The target is a bacterial ArsR family transcriptional regulator.

Target sequence: MQAAVTFAKALADLTRLRVIAALRQRELCVCELCDALEATQSTLSTHLTLLRDAGITRTRKQGKWIYYRLSNEAAPLIETFLCHFADARRDKRMRRDTDRVRQRLKLRENGCCNVGFKQHRMGKRLKLRENGCCNGRF

Starting binder: NSKEKIEQKIKDLKELKRAVVKAFKEGIKEADSKEDRRALKRMRRILVKVINMEIAKQKELLANQ

Predicted complex (target, then binder):
């Protein structure tokens, strides 16, 4: 009832749908989402709050990093939707997002973002993320 | 009472579909560009299709007990 309205409103935005699609593979921190979607932290923080409040995502904190993932409660309908959406995802933007997530995950050390992570040659803006982009600040 | 659970699931899915149509109408109005509005219309169509497929699946289960 009220949950269905809140859930539907959370899905009715392109940026939030891009976040949901990006989280399909693996949990991601804010820095990784910003890099993948080519969005600022200020832009994404509002969307991430709406998704969490709607029960679509959950967070876990490990050290100073906050990781977002799709919730188990929302996953059955979301996964069915994403499967059909992936069939129609000839959208260049969504495909680019997926590729950027894969590239970003290759830069992880011990499965996570680490403070002081050395700048990767392919991604100079990763140095800025090492300066606290993933510190859980919203 | 699996029959009642299936009937309730169908009712919940119909409510979700109505909420999706309404929410996407507002989301499309708020979109920043024509490209974004077109993408949201496409996504609305897919989500409604998926909900309708799930409703049909539940109706088949109900008929088979």
């Amino acid at each position: 009832m009220q949950a269905a309205v809140t859930f539907a409103k959370a899905l009715a935005d392109l940026t939030r749908l891009r976040v949901i699609a990006a989280l399909r593979q693996r949990e991601l921190c804010v820095c990784e989402l910003c890099d993948a979607l080519e969005a600022t932290q200020s832009t994404l923080s509002t969307h991430l709050t709406l998704l969490r409040d709607a029960g679509i995502t959950r967070t876990r904190k490990q050290g100073k990093w906050i990781y977002y993932r799709l919730s188990n409660e929302a996953a059955p309908l979301i996964e069915t939707f994403l499967c059909h959406f992936a069939d129609a995802r000839r959208d260049k933007r969504m495909r680019r997002d997926t590729d950027r997530v894969r590239q970003r995950l290759k830069l992880r050390e011990n499965g996570c973002c680490n403070v002081g992570f050395k700048q990767h040659r392919m991604g100079k803006r990763l140095k800025l993320r090492e300066n606290g982009c993933c510190n859980g600040r919203f | 009472n699996s029959k009642e659970k299936i009937e309730q699931k169908i009712k919940d899915l119909k409510e979700l579909k109505r909420a999706v149509v309404k929410a996407f109408k507002e989301g499309i109005k708020e979109a920043d560009s024509k490209e974004d509005r077109r993408a949201l219309k496409r996504m609305r169509r897919i989500l409604v299709k998926v909900i309708n497929m799930e409703i049909a699946k539940q109706k088949e289960l109900l008929a088979n007990q």

Every structure and outcome here comes from computation, and no affinity has been measured.

## Step 1: E15Y+L40M

What happens with E15Y+L40M, when the binder's E15 hydrogen-bonds to the backbone of target M1 and its L40 rests against target D13?

The design ranks higher than the start and becomes the current lead. Y15 lies across target M1, A4 and V5, while M40 reaches A12, D13 and L14. Broader nonpolar contact probably outweighs the lost hydrogen bond, though either mutation could be responsible.

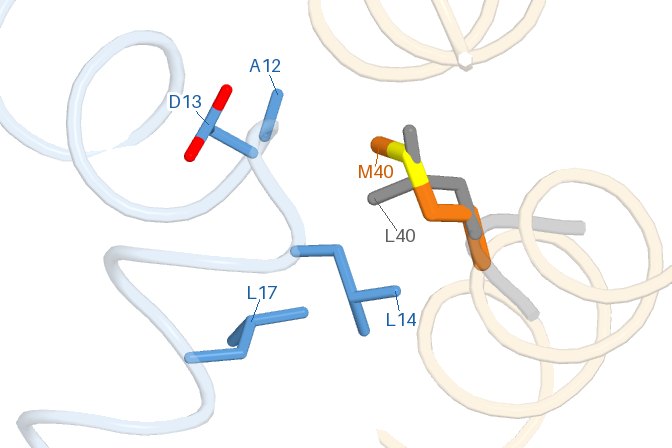
L40M beside target A12, D13 and L14, with the old side chain gray, the new one orange and target residues blue. In every panel, a dashed line is a polar contact in that particular model; the text goes by what most predictions agree on, which may be fewer bonds.

## Step 2: A39M+I46T

On the binder's second helix, A39 grazes target L14 and D91, and I46 meets F81, H84 and F85. How does A39M+I46T fare?

The modelled interaction gets stronger, and both mutations are carried forward. M39 spans target L14, F85, D87, D91 and M94, T46 keeps its predecessor's partners, and binder R42 gains a salt bridge to D87. Methionine plausibly fills space that alanine left empty.

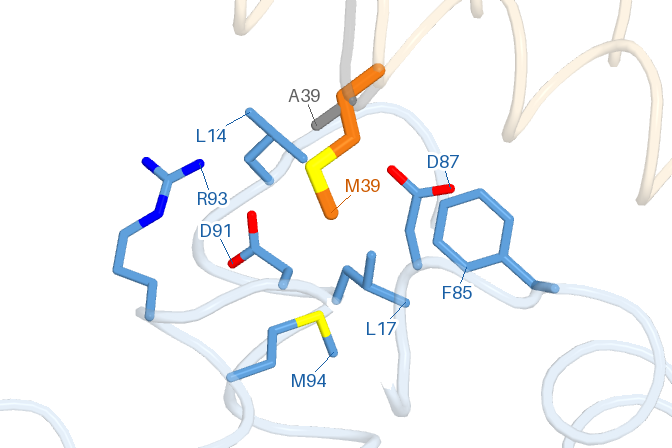
A39M among target L14, F85, D87, D91 and M94.

## Step 3: V20F+R42K+T46F

Binder V20 brushes target A8, R42 pairs with D87, and T46 sits against F81, H84 and F85. What does V20F+R42K+T46F do?

It ranks far lower than the current lead. F20 reaches more of the target, but K42 forms no salt bridge, and binder V50 loses target T80 and H84. The new rings may push the helices out of their close fit.

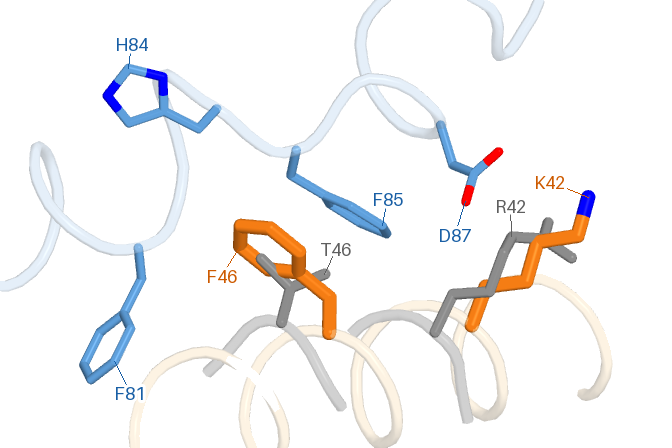
T46F and R42K with target F81, H84, F85 and D87.

## Step 4: Y15M+M40F+T46L

How does Y15M+M40F+T46L compare, replacing the residues that cover target M1, A4 and V5 (Y15), A12 and D13 (M40), and F81, H84 and F85 (T46)?

This variant is expected to be a much weaker binder. It has no reliable placement on the target, so contacts cannot show which mutation is at fault.

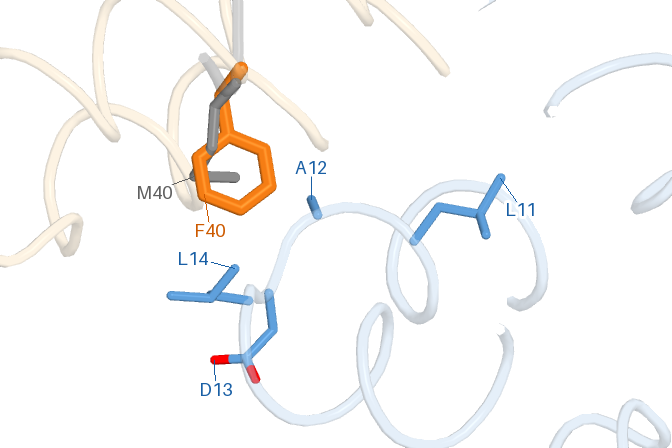
M40F near target L11, A12, D13 and L14.

## Step 5: A23I+F24L+R42L

Binder A23 faces target A8 and K9, F24 lies against L11 and A12, and R42 bridges to D87. What follows from A23I+F24L+R42L?

The ranking falls sharply, and the binder's position becomes uncertain. Leucine cannot form a salt bridge, and isoleucine may crowd a spot suited to alanine, but both explanations are tentative.

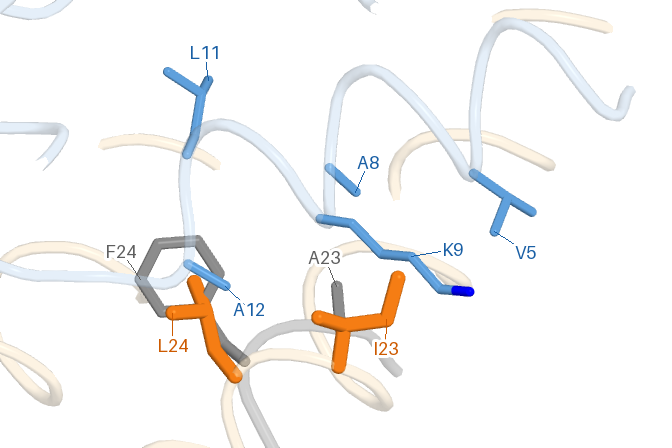
A23I and F24L opposite target A8, K9, L11 and A12.

## Step 6: Y15R+D36S

What comes of Y15R+D36S, given that binder Y15 covers target M1, A4 and V5, and D36 touches L14 while pairing with R93?

The modelled interaction gets weaker. R15 retains only target M1, and S36 just skims L14, without the salt bridge. Lost nonpolar coverage and lost charge pairing could both contribute.

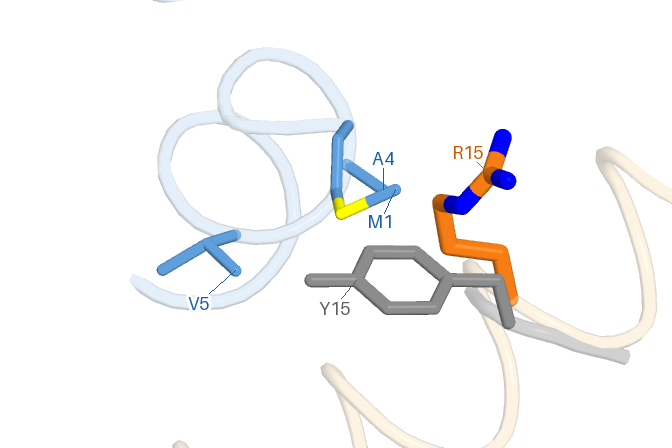
Y15R beside target M1, A4 and V5.

## Step 7: A19M+T46W

Binder A19 contacts target V5, and T46 contacts F81, H84 and F85. How does A19M+T46W turn out?

The design ranks much lower, with no dependable bound arrangement. Both side chains grow considerably at sites already in contact, so crowding is a reasonable guess.

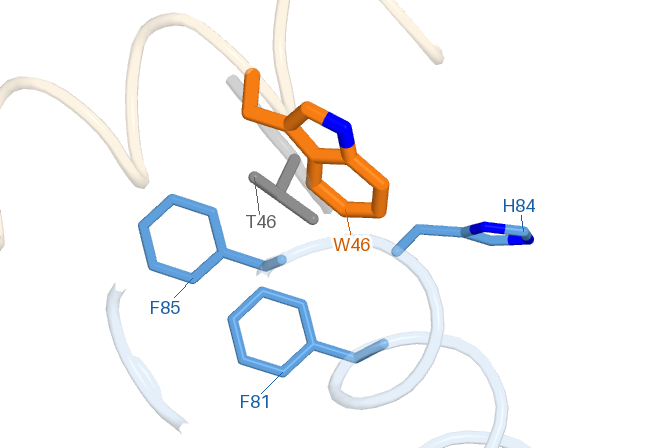
T46W by target F81, H84 and F85.

## Step 8: L16F+D36E

With binder L16 against target A4, and D36 against L14 and R93, what is the effect of L16F+D36E?

The ranking is about the same, and the current lead stays. F16 extends to target F7, A8 and L77, and E36 preserves the salt bridge. The contacts do not explain why the added coverage brings no gain.

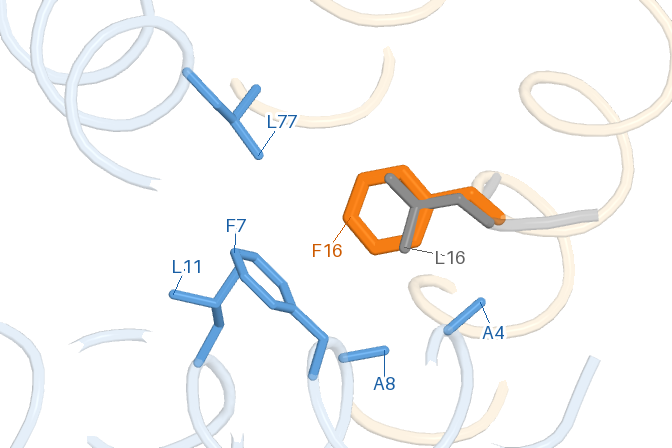
L16F among target A4, F7, A8 and L77.

## Step 9: A19Y+D36M+M39Y

Binder A19 meets target V5, D36 pairs with R93, and M39 stretches from L14 and F85 to M94. Where does A19Y+D36M+M39Y land?

It is expected to be a far weaker binder, and the prediction cannot place it with confidence. Two bulky rings arrive as an acidic partner for target R93 disappears, and any of these could matter.

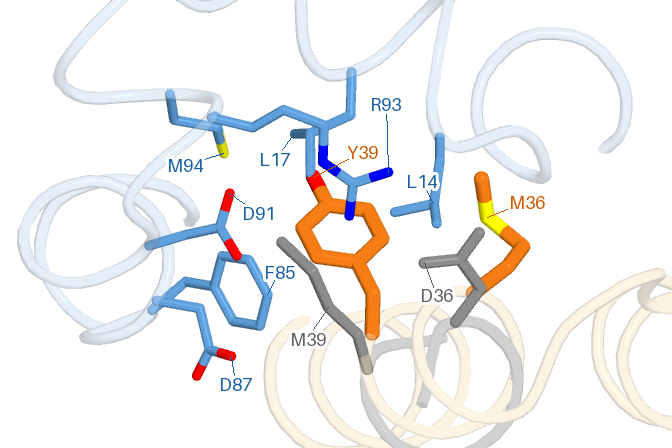
M39Y and D36M near target L14, F85, D91 and R93, with the variant laid onto the earlier design's pose.

## Step 10: D36Y+V50Y

What results from D36Y+V50Y, where binder D36 engages target L14 and R93, and V50 sits against T80 and H84?

The modelled interaction gets much weaker, and no trustworthy complex emerges. Tyrosine lacks the negative charge that suits target R93, and it may be too large for valine's place.

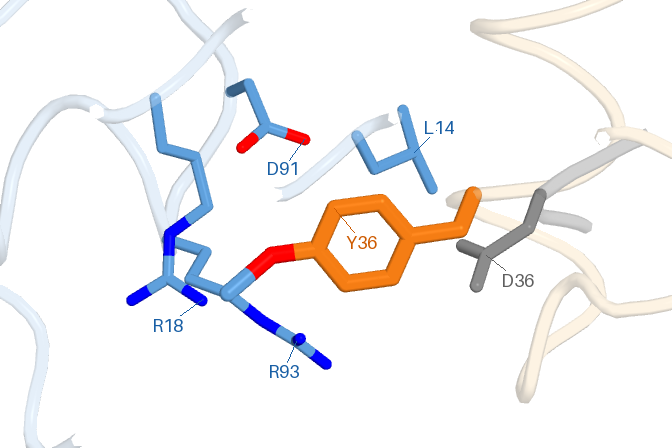
D36Y near target L14, R18, D91 and R93.

## Step 11: F24T+M39E

Binder F24 covers target L11 and A12, while M39 contacts L14, F85, D87, D91 and M94. What does F24T+M39E bring?

A far lower ranking results, with the binding geometry unresolved. Threonine offers less nonpolar surface than phenylalanine, and glutamate would probably be repelled by target D87 and D91.

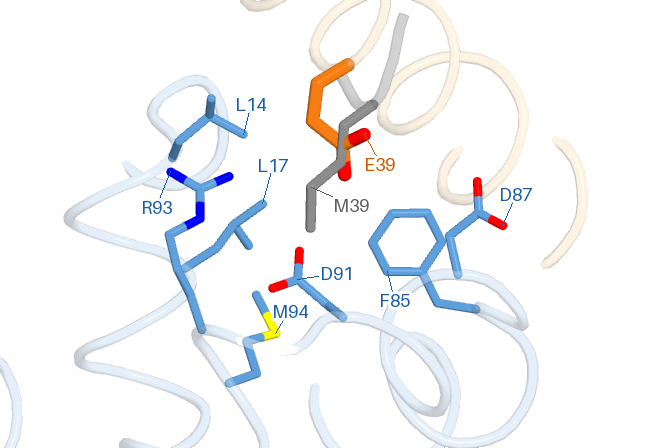
M39E among target L14, F85, D87, D91 and M94.

## Step 12: N1S+G27A+E54L

Binder N1 and E54 have no steady partners on the target, and G27 only brushes A12. How does N1S+G27A+E54L perform?

It is expected to be a stronger binder and becomes the current lead. A27 settles against target A12, L54 lightly touches L77, S1 stays free, and binder L47 regains contact with L11. Alanine may help by filling a small gap and steadying the first helix, although its share is not isolated.

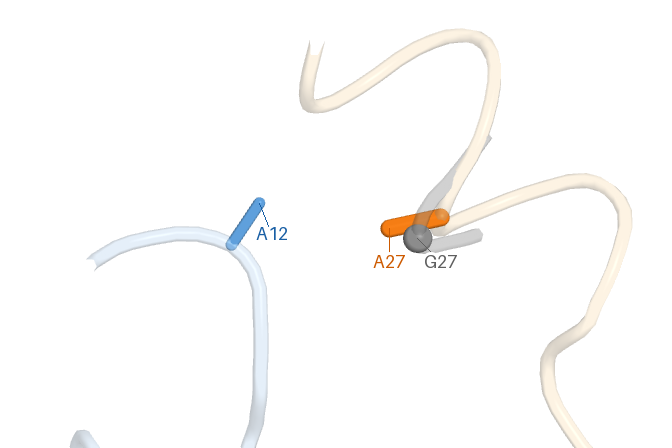
G27A opposite target A12.

## Step 13: R42N+M43F

What does R42N+M43F change, when binder R42 forms a salt bridge with target D87 and M43 nestles among L17, F81 and F85?

The design ranks lower. N42 makes a hydrogen bond in place of the salt bridge, and F43 adds target M94, but binder L47 loses L11. Weaker charge attraction or a fit shifted by the rigid ring could account for this.

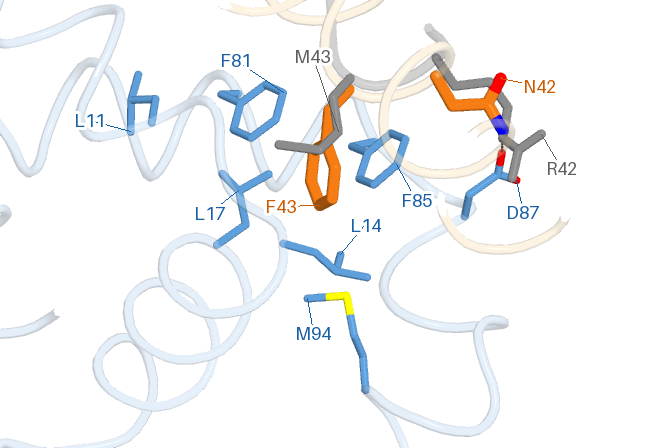
M43F and R42N with target L17, F81, F85, D87 and M94.

## Step 14: A23G+M40N

Binder A23 rests against target A8 and K9, and M40 against A12 and L14. What happens after A23G+M40N?

The modelled interaction gets far weaker. Both new residues make only faint contact, and the binder's salt bridge from D36 to target R93 disappears. Removing nonpolar surface from both helices probably loosens the fit, and glycine may also destabilize its helix.

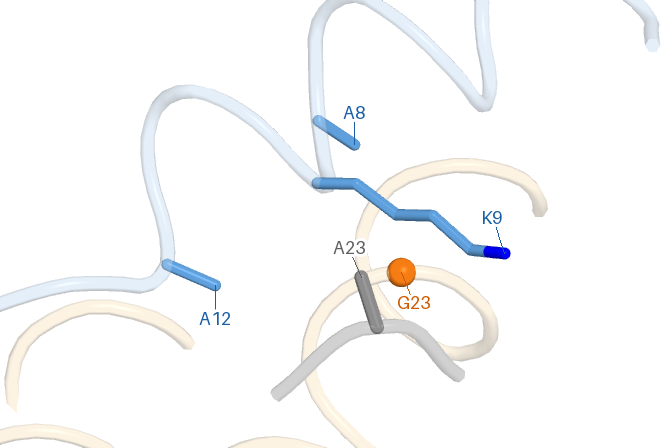
A23G facing target A8, K9 and A12.

## Step 15: M39F+V50Y

How does M39F+V50Y fare, with binder M39 touching target L14, F85, D87 and D91, and V50 touching T80 and H84?

It ranks much lower. F39 trades target D87 for M94, Y50 trades H84 for L77, and binder M53 also loses H84. As suspected in step 10, tyrosine may be too bulky here, though F39 could share the blame.

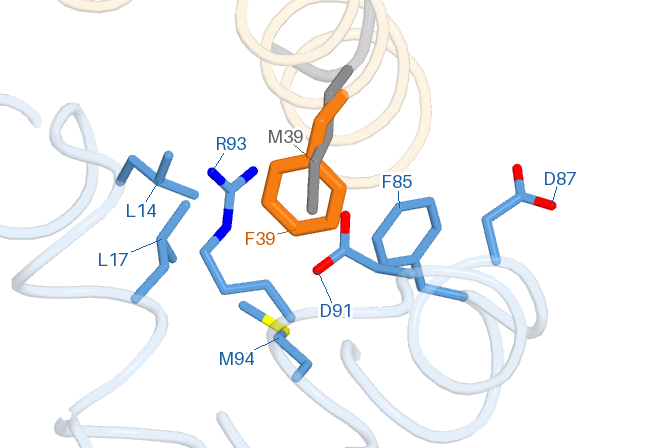
M39F among target L14, F85, D87, D91 and M94.

## Step 16: Y15T+M43F

Binder Y15 spans target M1, A4 and V5, and M43 contacts L17, F81 and F85. What is the outcome of Y15T+M43F?

A weaker binder is expected. T15 holds only target M1. F43 again reaches M94 while binder L47 loses L11, echoing step 13. That repetition suggests the ring alters neighboring contacts, but the shorter residue at 15 may also carry a cost.

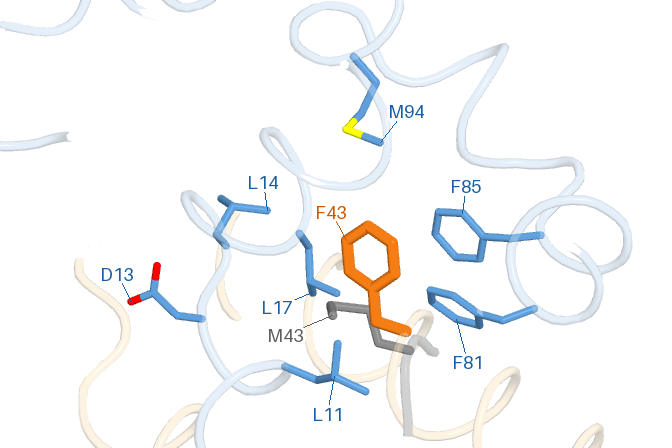
M43F near target L11, L17, F81, F85 and M94.

## Step 17: M39I+M53L

What does M39I+M53L do, given that binder M39 contacts target L14, F85, D87 and D91, and M53 contacts H84?

The ranking is essentially unchanged, so the current lead is kept. Both replacements touch the target only lightly, which suggests that close contact from these two methionines is not indispensable.

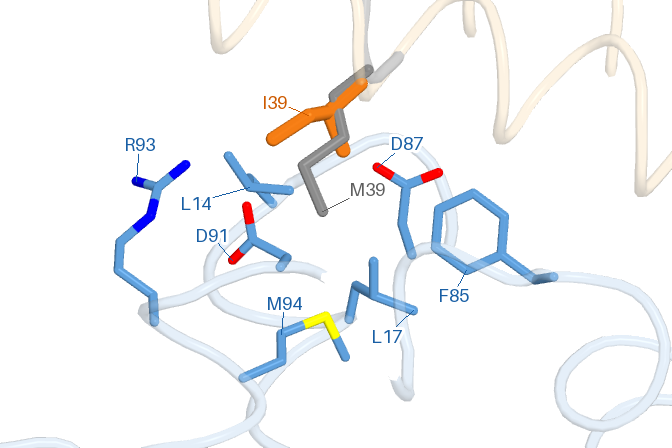
M39I among target L14, F85, D87, D91 and R93.

## The final design

The best design is the one from step 12, carrying N1S+E15Y+G27A+A39M+L40M+I46T+E54L. It ranks far higher than the start, and its interface is predicted with confidence.

Final binder: SSKEKIEQKIKDLKYLKRAVVKAFKEAIKEADSKEDRRMMKRMRRTLVKVINMLIAKQKELLANQ

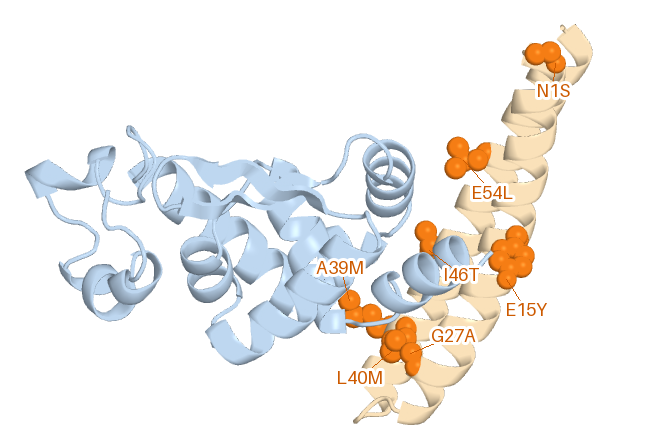
The final complex, with the target pale blue, the binder pale orange and side chains that differ from the start as orange spheres.

## What does this target want from a binder?

The predictions favor two closely fitting, largely nonpolar helical faces. Because mutations always come in groups, preferences at single positions remain inferences.

On the binder's first helix, they favor tyrosine at 15 over target M1, A4 and V5, alanines at 19, 23 and 27 along V5, A8, K9 and A12, and phenylalanine at 24 against L11 and A12. Position 16 appears to accept leucine or phenylalanine.

On the second helix, they favor flexible methionines at 40 and 43 against target A12, L14, L17, F81 and F85, with leucine at 47 meeting L11 and F81. Methionine or isoleucine suits 39, and compact threonine and valine suit 46 and 50 near target H84. Two charge pairs complete the interface: an acid at binder 36 for target R93, and arginine at 42 for D87.

The predictions argue against breaking those pairs, enlarging 19, putting glycine at 23 or an acid at 39, and placing aromatic rings at 39, 40, 43, 46 or 50. Reaching more target residues does not by itself make a design rank higher.